Replacements in a nanobody designed against OmpA/MotB from Marinobacter sp. ELB17

Target sequence: MLADALKSFPDHLISIQGHSDSRSIAPALQSLYPTNWELSASRAASAVRVLREAGIDPSRMQAVGFADARPLVKEIDTVSRRKNRRIEVLLYPSQFKIKAYRPGGREPAR

Starting nanobody (both chains are numbered sequentially, without an antibody scheme): QVQLQESGGGLVQAGGSLRLSCAASGSNIKFAEVGWYRQAPGKQREFVAISVDGRTAYAGSVKGRFTISRDNAKNTVYLQMNSLEPEDTAVYYCNVFFLFSEYWGQGTQVTVSA

Structure prediction before any mutation:
């Protein structure tokens, strides 16, 4: 199971990355998902919730939506669109954390 | 592996009601986006209803007549269809997005006679 595999790498951070195909959100659905950004981010978040229920430490995880901005294949038919509607899981060691910058923050005096 | 089994379709006269069920296995629908779509002969599959995170949305043509619900203990999604019209005649498909993938049932036929 994916959760068991992720537990085997406890020092890794986990990026859950959602992707959509290029079709616009149907008008009836726009109250829930105004754009593919919300759709893809929400699906990534649902996957995080599943993994948390399965015992993955939430501090290791992030949910990211890319909408249709990162297609895997050119969309020409139903099969190619299905390939782009996906969730990717990226693992990286925690020592590769990017230092956060906080706009408008002031460094404390020593 | 996620499997979906629809039931509850059939023949009904206009003005009648049906309740569709979709039993899921291999997923926990508590964490899933669940929905119903339909396809009439010669037409594209169209959105009917969705439920996610305690929120719902409906196609305009069914709003006020259809209600999506779920029973997480039974891992089952429902579509209550009231005030049925001949235009509601279609194959109805259960749809689930869970974890990494989208899943579809085989469909159940609903036929509404005048």
């Amino acid at each position: 199971m994916l959760a068991d595999a992720l537990k085997s790498f406890p020092d890794h951070l986990i990026s859950i990355q959602g992707h959509s195909d290029s079709r616009s959100i149907a008008p009836a659905l726009q109250s829930l998902y105004p754009t593919n950004w919300e759709l893809s981010a929400s699906r990534a978040a649902s996957a995080v919730r599943v993994l948390r229920e399965a015992g993955i430490d939430p501090s290791r995880m992030q949910a990211v939506g890319f909408a249709d901005a990162r297609p895997l294949v050119k969309e020409i038919d139903t099969v190619s669109r299905r390939k782009n509607r996906r969730i990717e899981v990226l693992l990286y060691p925690s020592q590769f954390k990017i230092k956060a910058y906080r706009p408008g923050g002031r460094e404390p005096a020593r | 592996q996620v499997q979906l089994q629809e039931s509850g379709g059939g023949l009904v006269q206009a003005g009648g009601s049906l309740r569709l069920s979709c039993a899921a296995s291999g997923s926990n629908i508590k964490f899933a986006e669940v929905g119903w779509y339909r396809q009439a002969p010669g037409k594209q599959r169209e959105f009917v209803a969705i439920s996610v995170d305690g929120r719902t949305a409906y196609a305009g043509s069914v709003k006020g007549r259809f209600t999506i619900s779920r029973d997480n203990a039974k891992n089952t999604v429902y579509l209550q269809m009231n005030s049925l019209e001949p235009e509601d005649t279609a194959v109805y498909y259960c749809n689930v997005f869970f974890l990494f993938s989208e899943y579809w049932g085989q469909g159940t036929q609903v036929t509404v006679s005048a």

All structures and effects on binding described here are computed estimates that have not been tested by experiment.

The first mutant is F31E+E33Y, and its predicted affinity falls far below that of the starting design. In the starting design, binder F31 in CDR1 rests against R49, V50 and E53 of a target helix, while binder E33 forms a salt bridge with target R43 and a hydrogen bond with target Y33. The mutant has no reliable bound model. Placing a carboxylate near target E53 and removing the one that pairs with R43 could both be costly, but their effects cannot be separated. The starting design remains the working design.

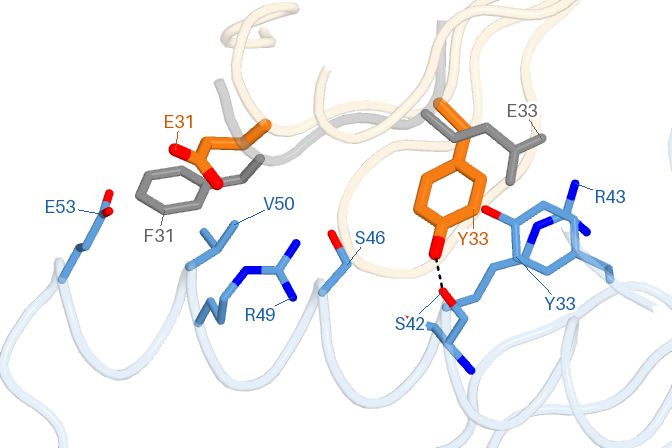
Binder F31E+E33Y near target Y33, R43, R49, V50 and E53, with old side chains in gray, new ones in orange and target residues in blue. Throughout, dashed lines are the polar contacts of just the one model drawn; the description keeps to bonds found in a majority of the models.

With R55F+F98L in place, the binder plausibly binds the target less well. Binder R55 in CDR2 originally lies against target L32, and binder F98 in CDR3 against target V50. Both new side chains are hydrophobic and might seem suited to these partners, yet the mutant cannot be placed on the target with confidence, so the cause is unresolved. Neither replacement is kept.

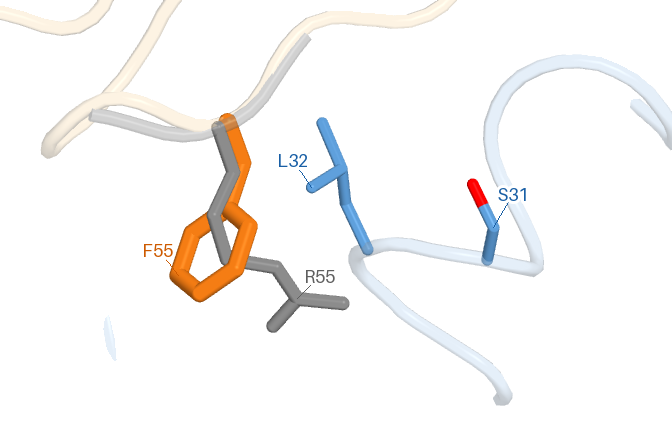
Binder R55F with target S31 and L32.

Modeling F97Y suggests essentially unchanged binding. Binder F97 in CDR3 contacts target R43 and I87, whereas tyrosine touches only R43. Elsewhere, binder E33 gains packing against R43, and binder R55 gains a hydrogen bond to the backbone of target L32. The ring, which can lie along an arginine side chain, apparently tolerates an added hydroxyl. The working design is unchanged.

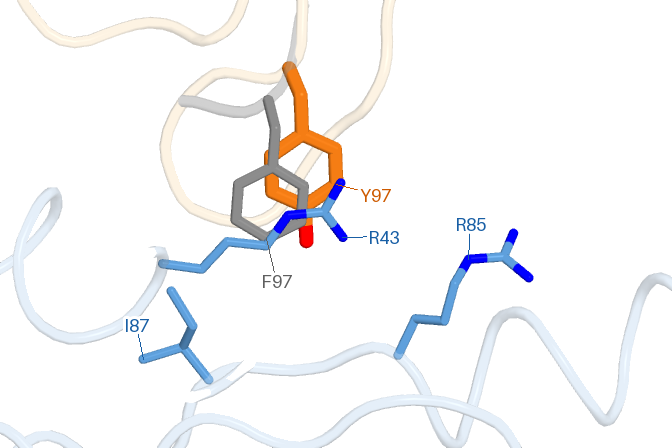
Binder F97Y with target R43, R85 and I87.

For F31L+F97M, predicted affinity is diminished. The mutant removes two aromatic rings, one against target R49, V50 and E53 and the other against target R43 and I87, and it yields no dependable complex. Hydrophobicity alone may be insufficient at one or both sites, where a flat ring offers a broad surface to long charged side chains. The pair is discarded.

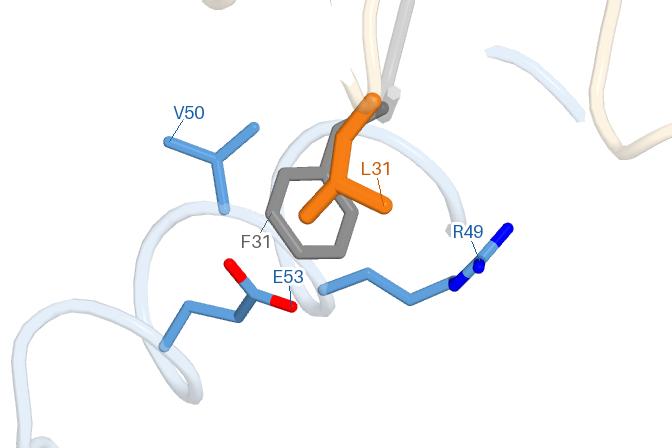
Binder F31L with target R49, V50 and E53.

Carrying D53N+L99M, the binder is expected to bind more tightly. At binder position 53 in CDR2, a salt bridge to target R49 gives way to a hydrogen bond with the same residue. In CDR3, binder M99 covers target A47 and V50 just as leucine does. A neutral amide may be cheaper to bury than a carboxylate, and flexible methionine may fit the helix surface more closely, but neither contribution is isolated. This mutant becomes the working design.

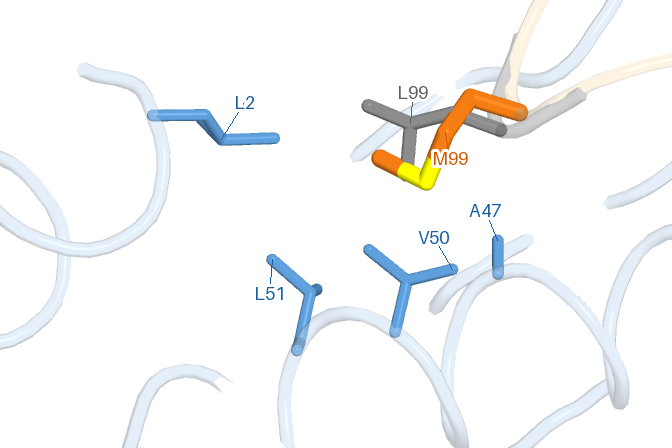
Binder L99M with target L2, A47, V50 and L51.

The calculation for F31Y points to binding much like that of the working design. Tyrosine preserves the packing of binder F31 against target R49, V50 and E53, and adds a hydrogen bond to E53. That bond brings no evident benefit, perhaps because it only replaces bonds to water. F31 is retained.

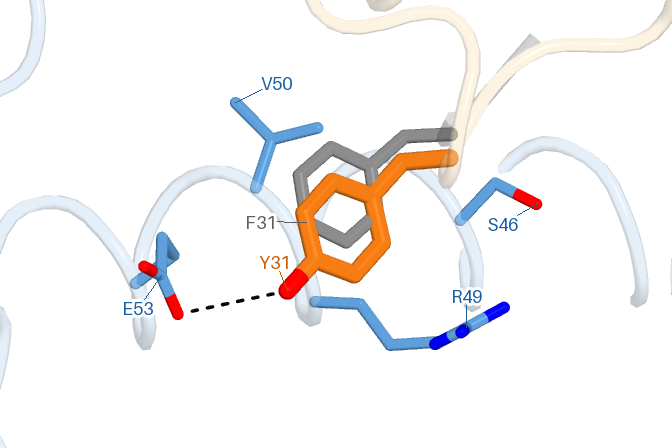
Binder F31Y with target S46, R49, V50 and E53.

With F98L+F100L, predicted affinity is about the same. Binder L98 only grazes target V50, which the phenylalanine covers. Binder F100, also in CDR3, reaches target L2, I87 and V89, while leucine keeps only I87. A new salt bridge between binder K30 and target E53 may offset the reduced packing. The tolerance of F98L here casts suspicion on R55F in the earlier pair, although the backgrounds differ. The mutant is not adopted.

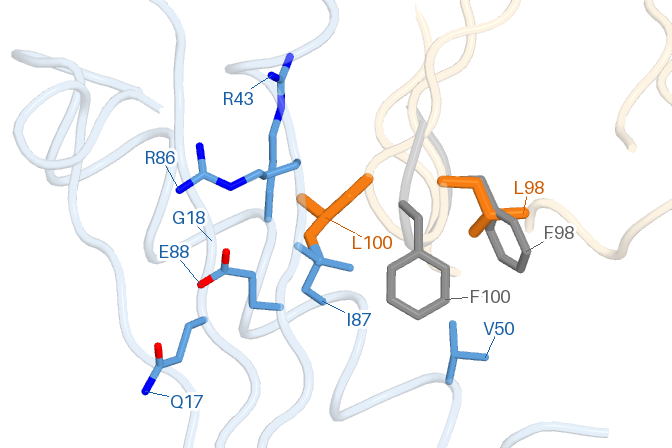
Binder F98L+F100L with target R43, V50, R86 and I87 among the surrounding residues.

Once F97Y+F100A is introduced, the binder plausibly binds the target better. Binder position 97 stays against target R43. Alanine at binder position 100 gives up target L2 and V89 and sits against R86 and I87 on a target strand. Binder E33 also gains packing on target R43, and binder V52 on target Y33. A small side chain may let CDR3 settle closer to the strand. Since F97Y alone is neutral in an earlier background, F100A is the likelier contributor, but the two may act together. Both enter the working design.

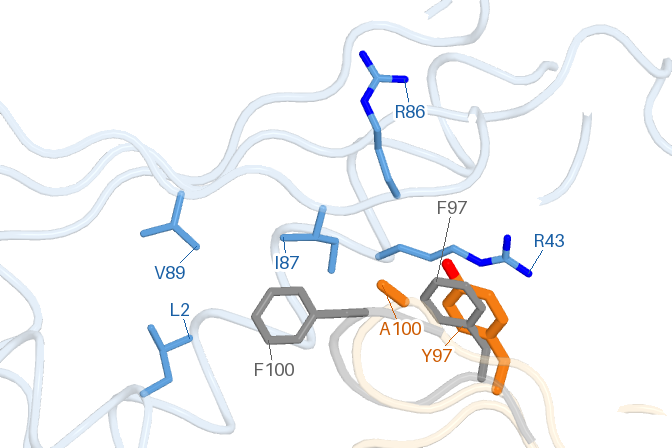
Binder F97Y+F100A with target L2, R43, R86, I87 and V89.

Modeling F31V+V52I suggests much poorer binding. Binder V31 still meets target R49 and V50 but no longer reaches E53. In CDR2, binder I52 adds target L32 to the contact that valine makes with target Y33, and neighboring binder N53 loses a hydrogen bond to target S42. Loss of the ring at 31 would fit the earlier mutants, though the larger residue at 52 could also displace its loop. Neither replacement is carried forward.

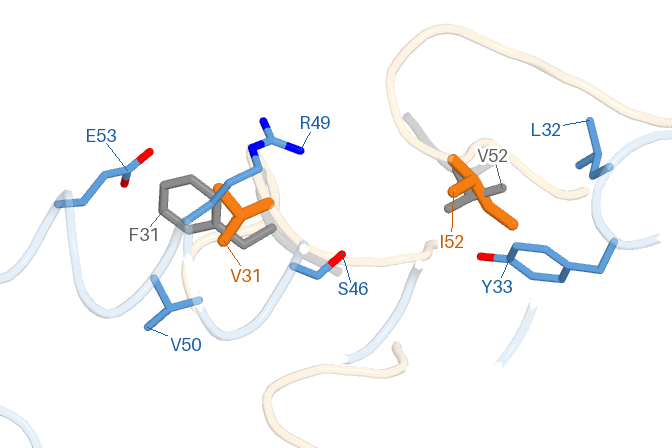
Binder F31V+V52I with target L32, Y33, R49, V50 and E53.

The predicted affinity of E33N+Y97S is sharply diminished. In the working design, binder E33 and Y97 converge on target R43, one supplying a salt bridge and the other a ring, and E33 also hydrogen-bonds to target Y33. Asparagine is shorter and uncharged, serine offers little packing surface, and no trustworthy bound arrangement emerges. R43 thus appears to be an anchor, although the pair does not show which partner matters more. Both original residues stay.

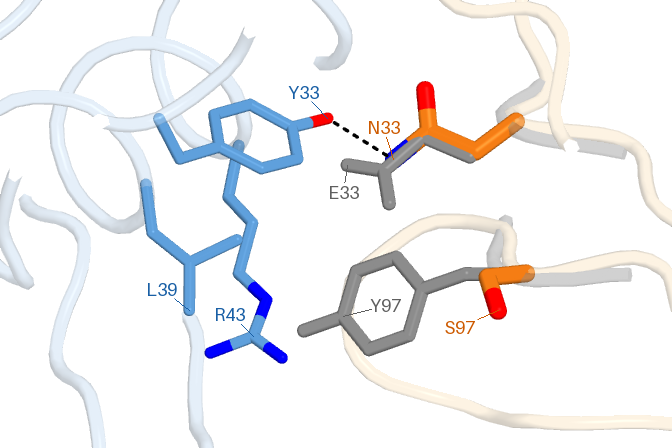
Binder E33N+Y97S with target Y33, L39 and R43.

With F98G in place, the binder is expected to bind more weakly. Glycine makes no lasting target contact where binder F98 covers target V50. Contacts of binder V52 with target Y33 and of binder A100 with target R86 also disappear. New ones do not compensate: binder F31 makes a backbone hydrogen bond to target S46, binder M99 reaches target L51, and binder E102 pairs with target R85. Given the tolerance of leucine in F98L+F100L, position 98 may need a side chain as much to shape CDR3 as to cover V50. F98 is kept.

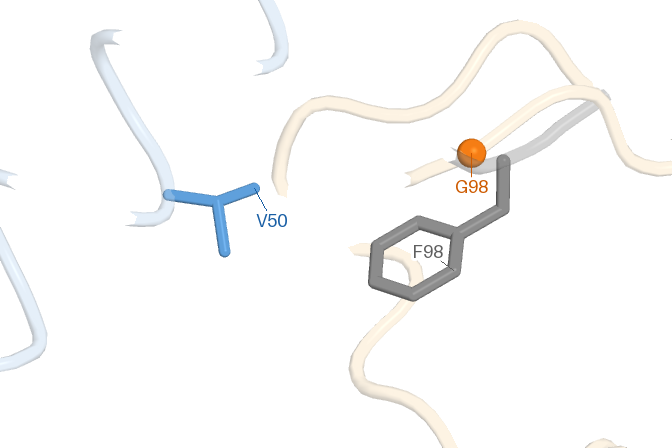
Binder F98G with target V50.

Calculations on R55K indicate unchanged binding. Binder R55 lies along target L32 and, in the working design, hydrogen-bonds to the backbone of target S31. Lysine keeps the packing and loses the bond, which suggests that the aliphatic stem shared by both residues is the more useful feature. Arginine stays.

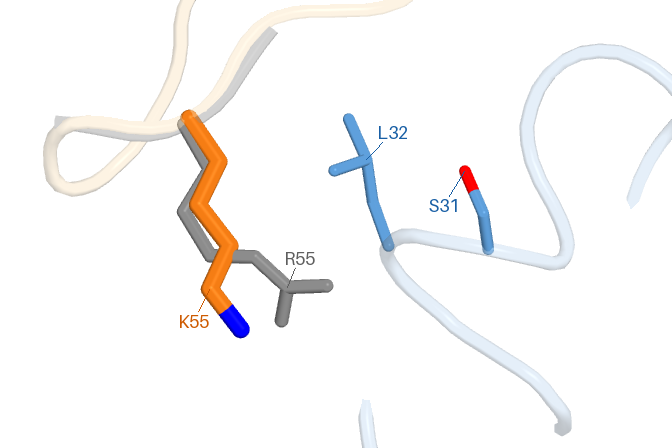
Binder R55K with target S31 and L32.

For Y97W, predicted affinity drops below that of the working design. Tryptophan keeps the contact of binder Y97 with target R43 and extends to target R85, which also gains a salt bridge from binder E102. Binder V52, however, loses target Y33. The larger ring may shift the binder out of its preferred fit despite the added contacts. Tyrosine is retained.

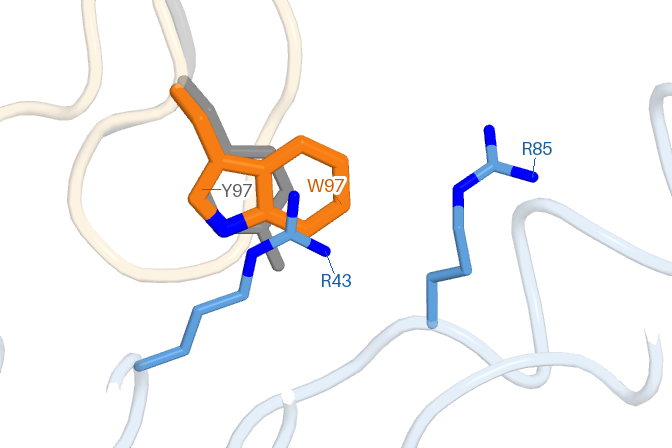
Binder Y97W with target R43 and R85.

Bearing N53I+Y97W, the binder plausibly binds far less well. Binder N53 hydrogen-bonds to target S42 and R49, whereas isoleucine can only rest against R49. Binder W97 again spans target R43 and R85, and binder V52 again loses target Y33. The decline exceeds that of Y97W alone, implying a further cost from putting a branched, nonpolar residue at a polar site. The pair is set aside.

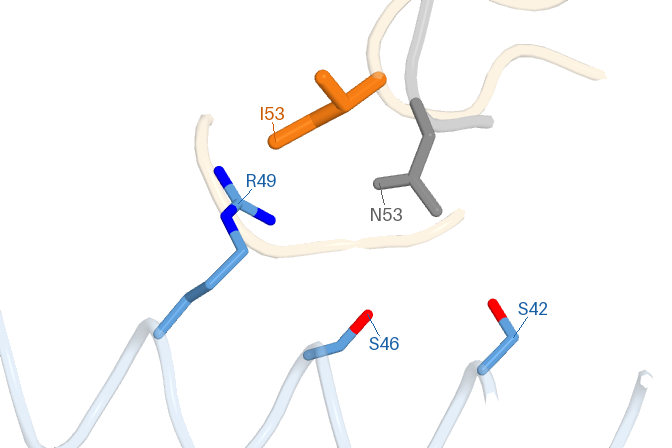
Binder N53I with target S42, S46 and R49.

Modeling N53L suggests poorer binding. Leucine forfeits the hydrogen bonds of binder N53 to target S42 and R49 and merely brushes S42. A new contact between binder V52 and target L32 does not make up the difference. Because leucine and asparagine are similar in shape, this single replacement argues that polarity is what matters at 53. Asparagine remains.

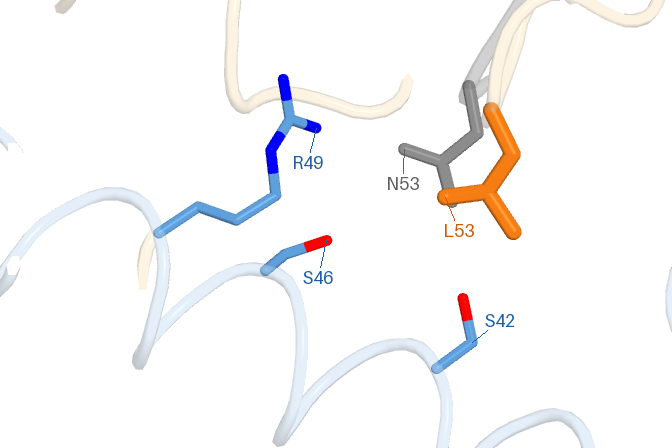
Binder N53L with target S42, S46 and R49.

With T56S+Y58S, predicted affinity is essentially retained. Binder position 56 in CDR2 makes only glancing contact with target L32 as either threonine or serine, and binder position 58 has no consistent target contact before or after. Both appear peripheral to the interface, and the working design stays as it is.

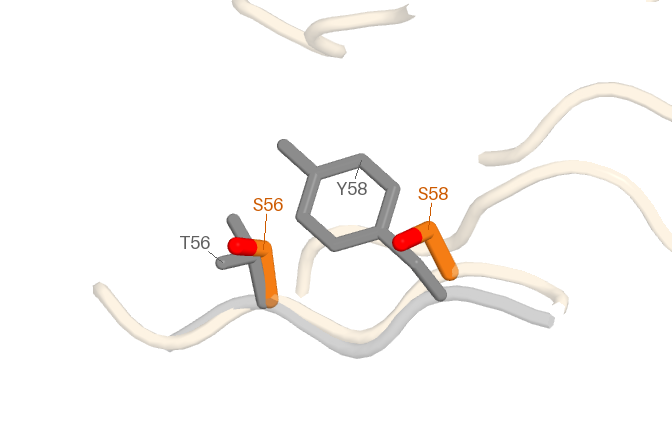
Binder T56S+Y58S, with no target residue close enough to be drawn.

With V34M in place, the binder is expected to bind the target better. Neither valine nor methionine at this CDR1 position contacts the target steadily, and two contacts are lost, binder V52 with target Y33 and binder N53 with target S42. The contacts therefore do not explain the gain. Position 34 usually points into the nanobody core, so methionine might improve support for the loops, including adjacent binder E33. The replacement is adopted.

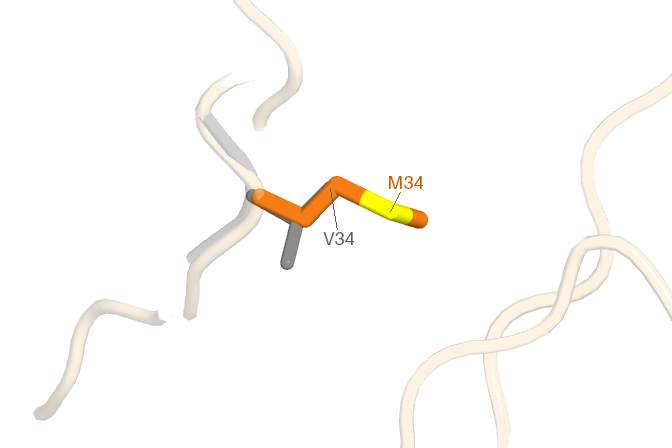
Binder V34M, with no target residue near enough to be shown.

The best design overall carries V34M+D53N+F97Y+L99M+F100A. Its interface is modeled with confidence, and its predicted binding is far better than that of the starting design.

Final nanobody sequence: QVQLQESGGGLVQAGGSLRLSCAASGSNIKFAEMGWYRQAPGKQREFVAISVNGRTAYAGSVKGRFTISRDNAKNTVYLQMNSLEPEDTAVYYCNVYFMASEYWGQGTQVTVSA

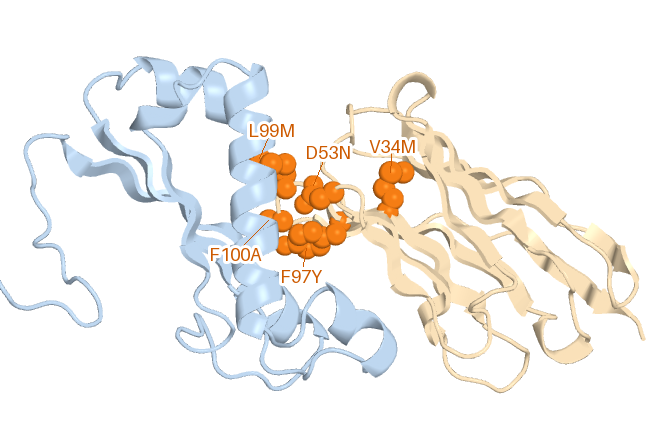
The whole final complex, with the target in pale blue, the binder in pale orange and side chains that differ from the start as orange spheres.

The predictions favor a binder that holds target R43 between an acidic residue at 33, which also hydrogen-bonds to target Y33, and a phenylalanine or tyrosine at 97. Along the target helix, they favor an aromatic ring at binder 31 over R49, V50 and E53, a polar residue such as asparagine at 53 facing R49, and hydrophobic side chains at 98 and 99 over V50 and A47. Alanine at binder 100, together with Y97, suits the target strand at R86 and I87, and methionine is preferred at binder 34 despite making no steady contact. Target L32 accepts the long stem of arginine or lysine at binder 55. Binder F47, I50 and A57 cover target A28, L29 and L32, and binder K30 pairs with target E53, but these positions are not varied.

The models disfavor tryptophan at binder 97, glycine at 98 and nonpolar branched residues at 53. On the less direct evidence of paired replacements, they also disfavor losing the ring at 31 or 97, losing the acid at 33, and phenylalanine at 55. Added contacts alone are a poor guide on this target, where the predictions appear to reward side chains of the right size and polarity for each site.